# Designing a nanobody against a Gemmatimonadota blue copper protein

The target is a blue (type 1) copper domain-containing protein from unclassified Gemmatimonadota.

Target sequence, possibly a single domain: MPLHLKRFAPWFHGAGRTSVPPAAVAGVAADVRMAIYKFGTDSVTIAAGQAVRWINDDPVEHTVTFDGTEGGSPVLPHNGTFIHRFDKPGRYTYHCTPHPFMKGVVIVK

Starting nanobody, numbered sequentially like the target: QVQLAETGGGLVQPGGARTLSCAASESISNALVSGWYRQAPGKPRELVAEILKDGKIRYGDSLKGRFTISRDNAANTVNLQMNNLAPEDTALYYCNAPYDLGGDGELYWGQGTQVTVSS

This is the structural model for those sequences.
Amino acid sequence: MPLHLKRFAPWFHGAGRTSVPPAAVAGVAADVRMAIYKFGTDSVTIAAGQAVRWINDDPVEHTVTFDGTEGGSPVLPHNGTFIHRFDKPGRYTYHCTPHPFMKGVVIVK
Amino acid sequence: QVQLAETGGGLVQPGGARTLSCAASESISNALVSGWYRQAPGKPRELVAEILKDGKIRYGDSLKGRFTISRDNAANTVNLQMNNLAPEDTALYYCNAPYDLGGDGELYWGQGTQVTVSS
Repeated sequence: MPLHLKRFAPWFHGAGRTSVPPAAVAGVAADVRMAIYKFGTDSVTIAAGQAVRWINDDPVEHTVTFDGTEGGSPVLPHNGTFIHRFDKPGRYTYHCTPHPFMKGVVIVK
Repeated sequence: QVQLAETGGGLVQPGGARTLSCAASESISNALVSGWYRQAPGKPRELVAEILKDGKIRYGDSLKGRFTISRDNAANTVNLQMNNLAPEDTALYYCNAPYDLGGDGELYWGQGTQVTVSS
């Protein structure tokens, strides 16, 4: 039985919300899976104050590296995850550092 | 569909050398990345070496210096030269070459070739 990393109630749910801590009101609004050397949803749109979760499904290492000043993830192994909250509206492009042909964008409204 | 065929595995004595070859059914110059991974029993799969489409090469941290990757676009192969092999190099070696086929790139793995270094 896997550890409850995917669906533990207080921090994340893909299909809906249950109890939400005050700091996580905007929560994770989208999942982006990294598979087959691609960001599976290469364009996502969220509201300001919401977060995106990246999940590495590839058996190879990837990163989420923002093209601006936002920084990025550490190296993500197979099944590694990264969560980033976006507080300001804007267009946030990113790539995988070892595989720069992997590109994506988060649009924050 | 792209097919990948690994050859060159087998039993080798410590200190020995091997060249693994991966033949692709499509032009290897069109792959987004092509390379070699390995998996030993009870261990996670790890990068051995990869070549990006633009020719940039990456090696796994523990394998640098003993292994050399090359791509032969004319022969349509990606090759791994392994020198000074040790029992710790015993693993199933996989070729990997994802292609971007019409915007729907697919990750392709070979079936693997076993390299066994006698102890």

All structures and binding outcomes here are computed predictions, not measurements.

## 1. V33W, E50S and R58L

Problem: Up, down or flat: how do V33W, E50S and R58L affect predicted binding?

Solution: Sharply down, with no reliable pose. In the starting baseline, binder V33 in CDR1 rests against target Y37, while in CDR2, E50 hydrogen-bonds to target H99 and R58 lies against target P98. Tryptophan may crowd the first site and serine may fall short of the second, but the effects cannot be separated.

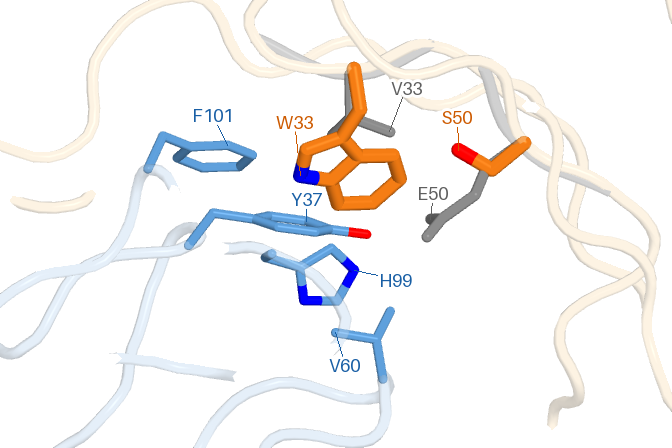
V33W and E50S laid onto the baseline pose near target Y37, V60, H99 and F101, with old side chains gray, new ones orange and target residues blue. The close-ups each come from a single predicted structure, whose polar contacts are dashed; the text follows the consensus of the predictions, so the two can differ.

## 2. V33Y and G103D

Problem: Is the V33Y, G103D variant predicted to bind more strongly or more weakly than the baseline?

Solution: Far more weakly, and it cannot be placed with confidence. Tyrosine may be too large for valine's spot against target Y37. In CDR3, G103 hydrogen-bonds through its backbone to target K38, and aspartate could restrict the loop shape that allows this.

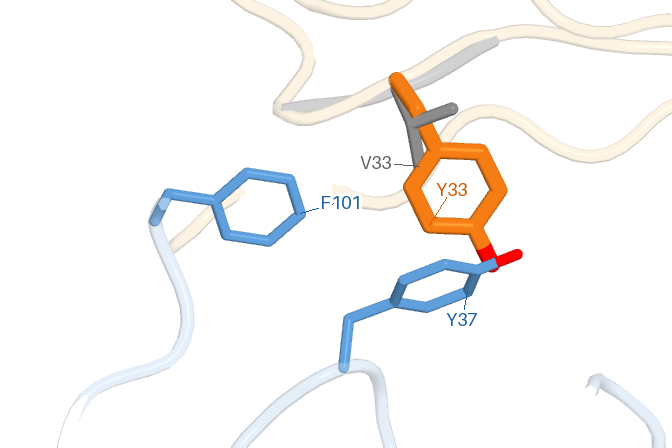
V33Y laid onto the baseline pose beside target Y37 and F101.

## 3. L32Y and E50D

Problem: Are L32Y and E50D likely to reinforce the interaction?

Solution: No, they are predicted to undermine it badly, leaving the pose uncertain. L32 in CDR1 normally leans on target F101. Aspartate keeps the charge of E50 but is one carbon shorter, so it may not reach target H99.

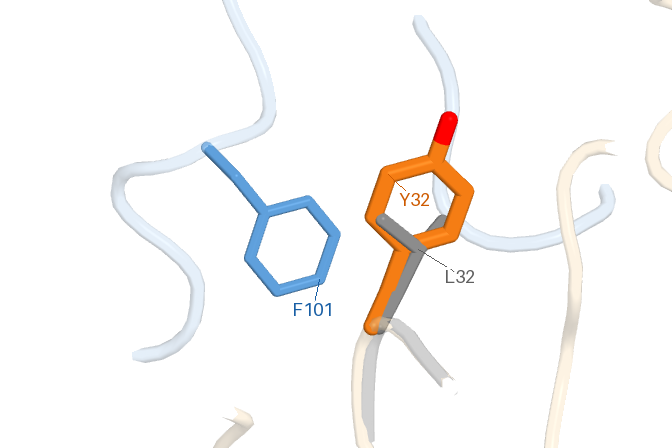
L32Y laid onto the baseline pose beside target F101.

## 4. L52I, R58K and N96D

Problem: If the baseline acquires L52I, R58K and N96D, which way does predicted binding move?

Solution: Steeply downward, without a dependable pose. In the baseline, L52 in CDR2 touches target P100, R58 touches target P98, and N96 in CDR3 hydrogen-bonds to target Y37. The substitutions look conservative, but altered branching, a different basic tip and a new charge could each disturb the fit.

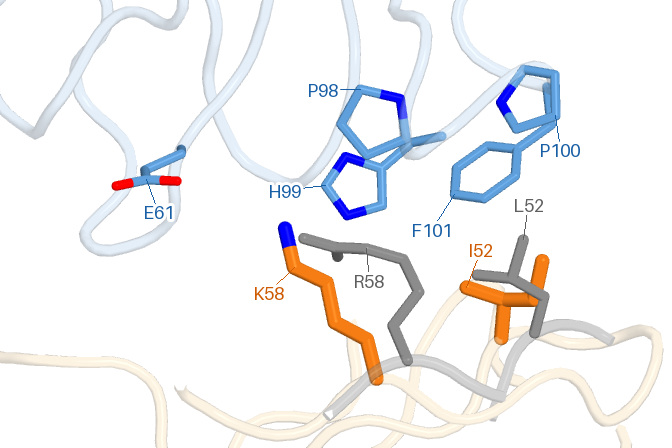
L52I and R58K near target P98, H99, P100 and F101.

## 5. L32Y and N96D

Problem: How do L32Y and N96D alter predicted recognition of the target?

Solution: Recognition worsens. In a shifted pose, Y32 still meets target F101 and binder V33 joins it, but D96 only grazes target Y37. The lost hydrogen bond is a plausible cost. Since a pose survives, the pose failures in variants 3 and 4 probably involve their other substitutions.

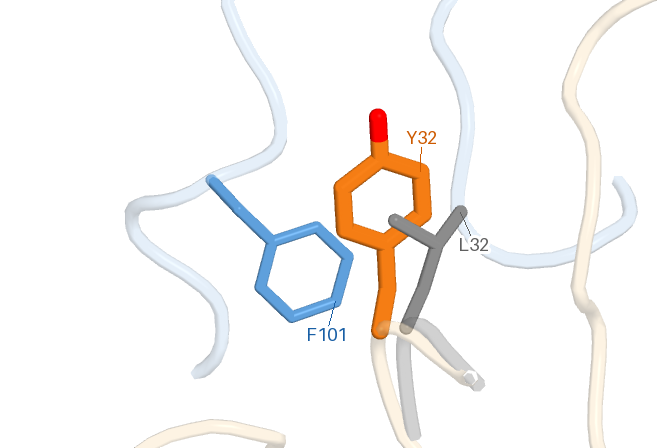
L32Y beside target F101, with the old binder laid onto the new pose.

## 6. V33E, R58K and D104S

Problem: Do V33E, R58K and D104S send predicted binding up, down or nowhere?

Solution: Far down, and no trustworthy pose emerges. Glutamate puts a charge where valine offers a nonpolar surface to target Y37, a likely penalty. R58K again alters the contact with target P98, while D104 in CDR3 has only a faint contact with target K38 to lose.

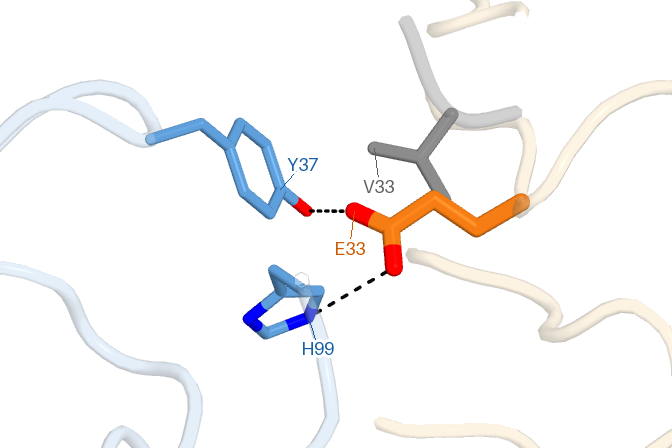
V33E near target Y37 and H99.

## 7. N96M, D104W and G105N

Problem: Do N96M, D104W and G105N make a stronger or a weaker predicted binder?

Solution: A stronger one, which becomes the baseline. M96 trades a hydrogen bond for packing against target Y37. Where CDR3's G105 only brushes target I36 and K38, N105 hydrogen-bonds to the backbone of I36 and Y37 and rests on I36. W104 finds no lasting partner.

As the pose shifts, binder V33 gains target F101 and binder L107 loosens from I36. The new backbone bonds and methionine's fit against a ring are plausible reasons for the gain, though neither is tested alone.

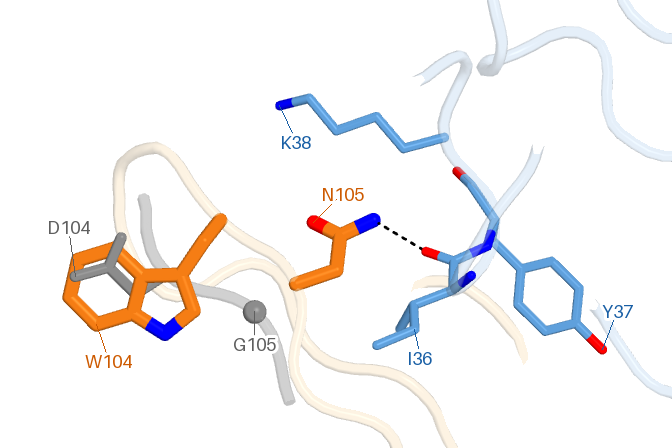
G105N and D104W near target I36, Y37 and K38, with the old binder laid onto the new pose.

## 8. L52V, R58S and G103D

Problem: Should L52V, R58S and G103D be expected to reinforce the interaction?

Solution: No, predicted binding falls sharply and the pose is unresolved. L52 now lies against target H99 and F101, and R58 against target P98, so shortening both may leave gaps. G103 only skims target K38 in this baseline.

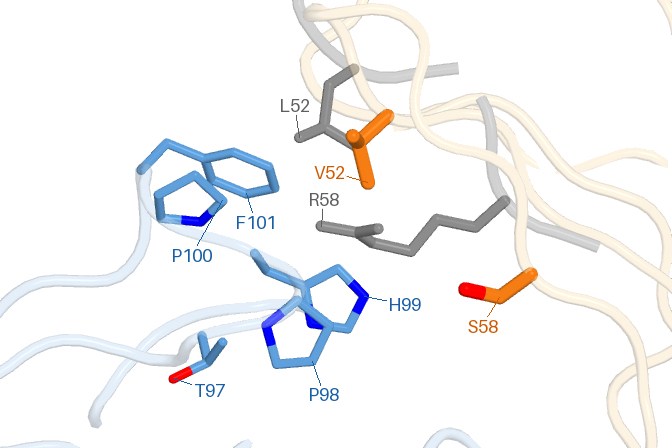
L52V and R58S beside target T97 through F101.

## 9. L52F, P98L and L107T

Problem: Suppose the baseline takes on L52F, P98L and L107T: where does predicted binding go?

Solution: Far downward, with no convincing pose. Phenylalanine may overfill leucine's place against target H99 and F101. In CDR3, binder P98 sits against target Y37 and L107 lightly touches target I36 and Y37. Any of the three could be responsible.

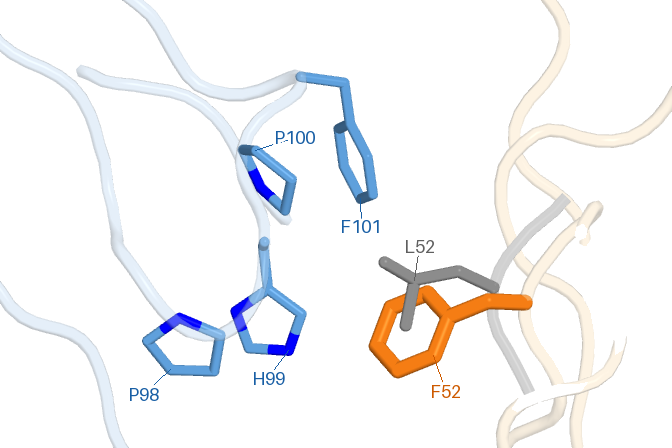
L52F beside target P98, H99, P100 and F101.

## 10. N105D and L107Y

Problem: What do N105D and L107Y do to predicted recognition?

Solution: It worsens greatly, despite many new contacts. In a shifted pose, binder D105 and D100 form salt bridges with target K38. Y107 spreads over target I36, Y37, D58 and P59, hydrogen-bonding to D58 and the I36 backbone. However, N105's backbone bonds disappear, and binder V33 leaves target F101. Those losses may outweigh the gains, but the contacts alone do not explain so large a drop.

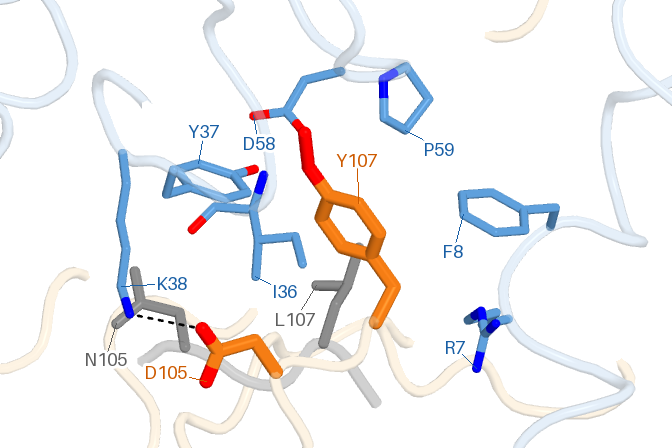
L107Y and N105D near target I36, Y37, K38, D58 and P59.

## 11. L32I and L52G

Problem: With L32I and L52G, is predicted binding up, down or flat?

Solution: Down, by a wide margin. The pose moves and I32 keeps the contact with target F101, but G52 has no side chain to cover target H99 and F101. That lost packing is the likelier cause.

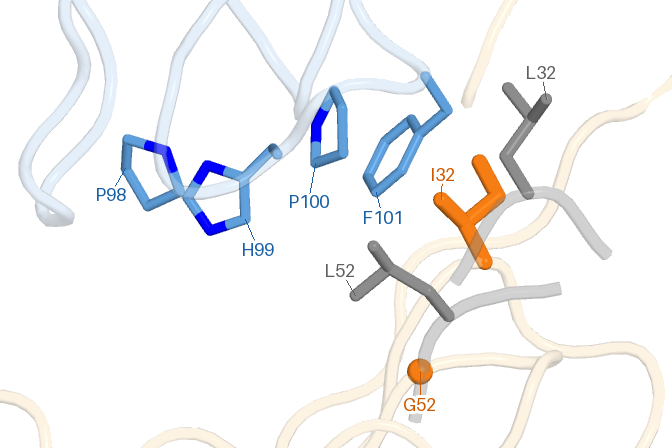
L52G and L32I near target H99, P100 and F101.

## 12. L32P and E50G

Problem: Which better describes the L32P, E50G variant: a stronger or a weaker predicted binder?

Solution: A much weaker one, lacking a credible pose. Glycine removes the side chain that hydrogen-bonds to target H99, and proline may distort CDR1 where it meets target F101.

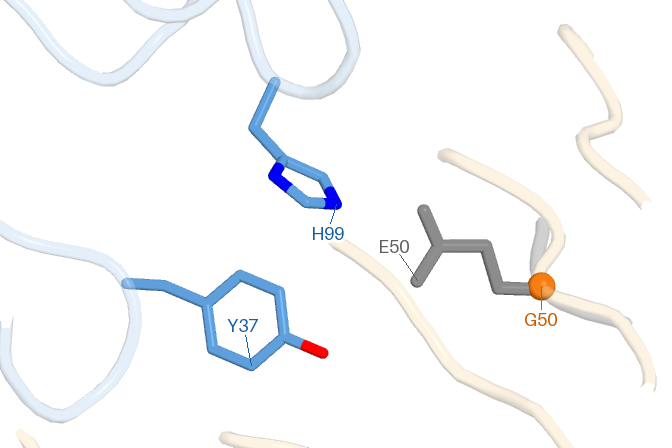
E50G laid onto the baseline pose near target Y37 and H99.

## 13. L32V, V33L and P98Y

Problem: Is the interaction likely to be reinforced by L32V, V33L and P98Y?

Solution: No, it is predicted to suffer heavily. V32 retains target F101, and L33 retains target Y37 and F101, but Y98 contacts F101 instead of Y37. The pose shifts, N105 loses its bond and packing with target I36, and binder D61 nears the like-charged target E61. The added bulk may lever CDR3 out of place.

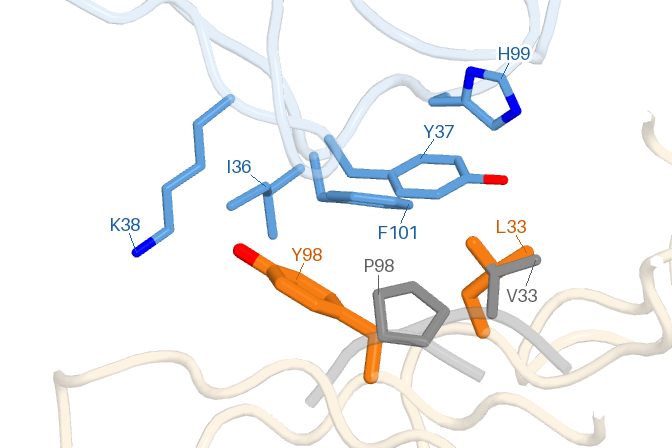
P98Y and V33L near target I36, Y37, H99 and F101.

## 14. E50L and N105L

Problem: If E50L and N105L enter the baseline, which way does predicted binding move?

Solution: Strongly downward, and the pose becomes unreliable. Leucine's side chain can supply neither E50's hydrogen bond to target H99 nor N105's bonds to the backbone of target I36 and Y37. These sites probably need polar partners.

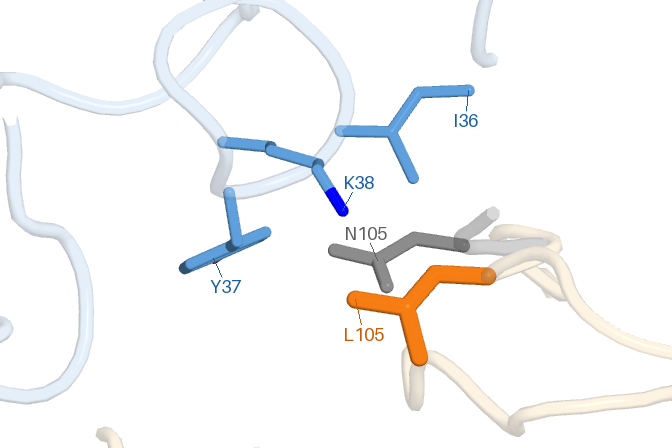
N105L laid onto the baseline pose near target I36, Y37 and K38.

## 15. N105R and L107K

Problem: How do N105R and L107K change predicted recognition?

Solution: It worsens. In a shifted pose, R105 merely brushes target A9 and I36, and K107 loses even leucine's slight contact. Arginine can donate hydrogen bonds, but it may be too long to reproduce asparagine's pairing with the target backbone.

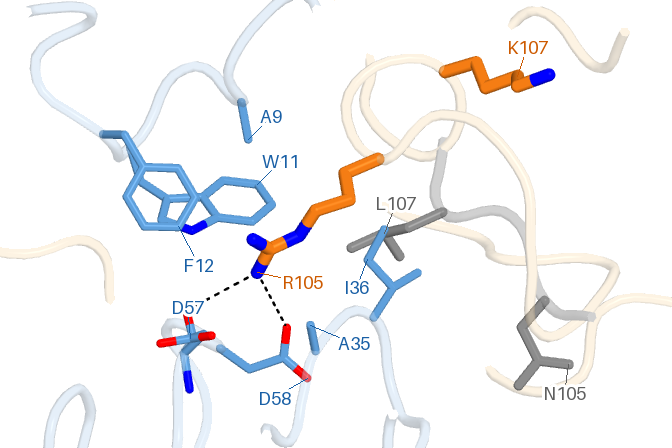
N105R and L107K near target A9, A35, I36 and D58, with the old binder laid onto the new pose.

## 16. R58N and P98L

Problem: Up, down or flat: what is the predicted effect of R58N and P98L?

Solution: Up, and this variant becomes the baseline. N58 keeps the packing on target P98 and adds a hydrogen bond to its backbone. L98 touches both target Y37 and F101, where proline reaches only Y37. With the pose adjusted, binder K56 settles against target P98 and P100, although framework Y37 leaves target V60 and binder D61 approaches target E61.

Both substitutions may help. P98L also occurs in variant 9, which suggests that its companions there contribute to that drop.

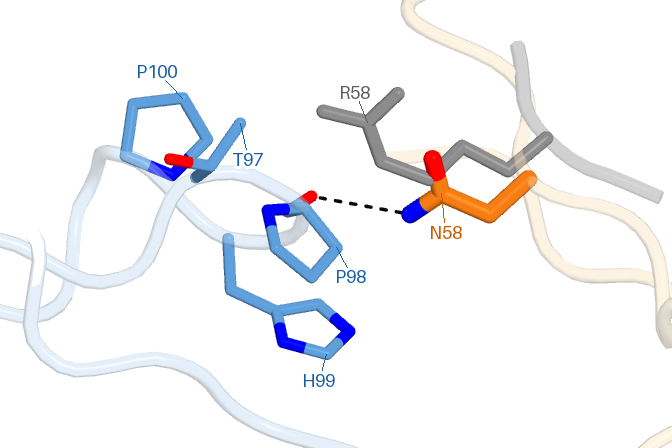
R58N beside target T97, P98, H99 and P100.

## 17. N105D and L107D

Problem: Is the N105D, L107D variant a stronger or a weaker predicted binder than the baseline?

Solution: Much weaker. D107 forms a salt bridge with target R7 and rests on I36, and framework Y37 regains target V60. But D105 lies against target K38 without asparagine's backbone bonds, perhaps because a carboxylate cannot donate hydrogen bonds. Binder K56 and N58 also lose their packing on the target's prolines.

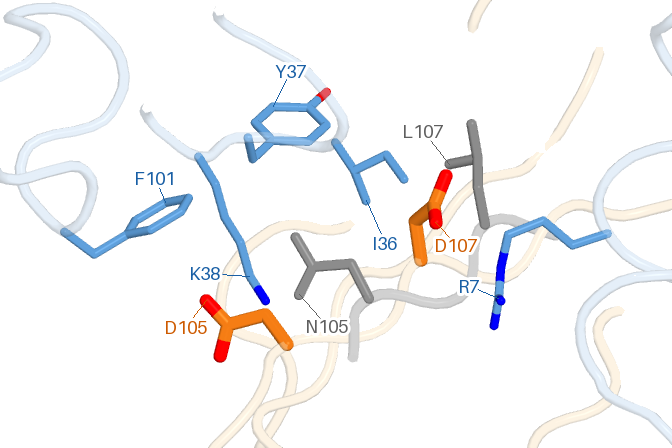
N105D and L107D near target R7, I36, Y37 and K38.

## What the target wants

The best design is variant 16, carrying R58N, N96M, P98L, D104W and G105N. It is predicted to bind far better than the starting nanobody, with moderate confidence in its interface.

Final sequence: QVQLAETGGGLVQPGGARTLSCAASESISNALVSGWYRQAPGKPRELVAEILKDGKINYGDSLKGRFTISRDNAANTVNLQMNNLAPEDTALYYCMALYDLGGWNELYWGQGTQVTVSS

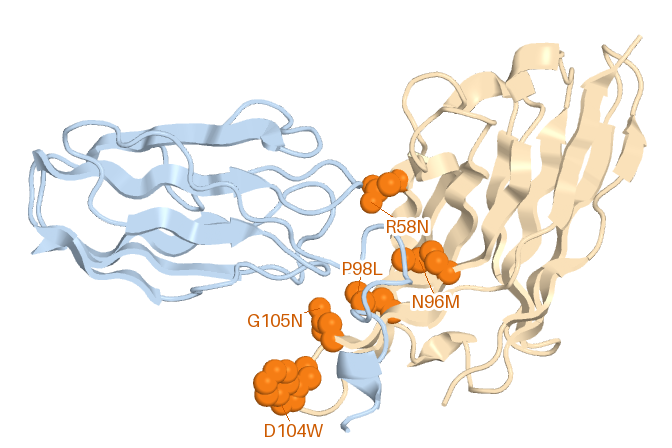
The final complex, with the target pale blue, the binder pale orange and side chains that differ from the start as orange spheres.

Because every variant combines substitutions, preferences at single positions are inferences. The predictions favor covering target Y37, H99 and F101 with moderately sized nonpolar side chains: binder L32, V33, L52, M96 and L98. Binder K56 lies along target P98 and P100, while W104 and E106 rest on target H4 in the final model.

Around this packing, they favor polar groups of the right reach. Binder E50 hydrogen-bonds to target Y37 and H99, and framework Y37 bonds to target Y37. Two asparagines grip the target backbone, N58 at P98 and N105 at I36 and Y37.

The predictions disfavor variants that replace E50 or N105, put bulk or charge at binder position 33, or reshape L52. New salt bridges from CDR3 do not rescue variants that give up N105's backbone hydrogen bonds.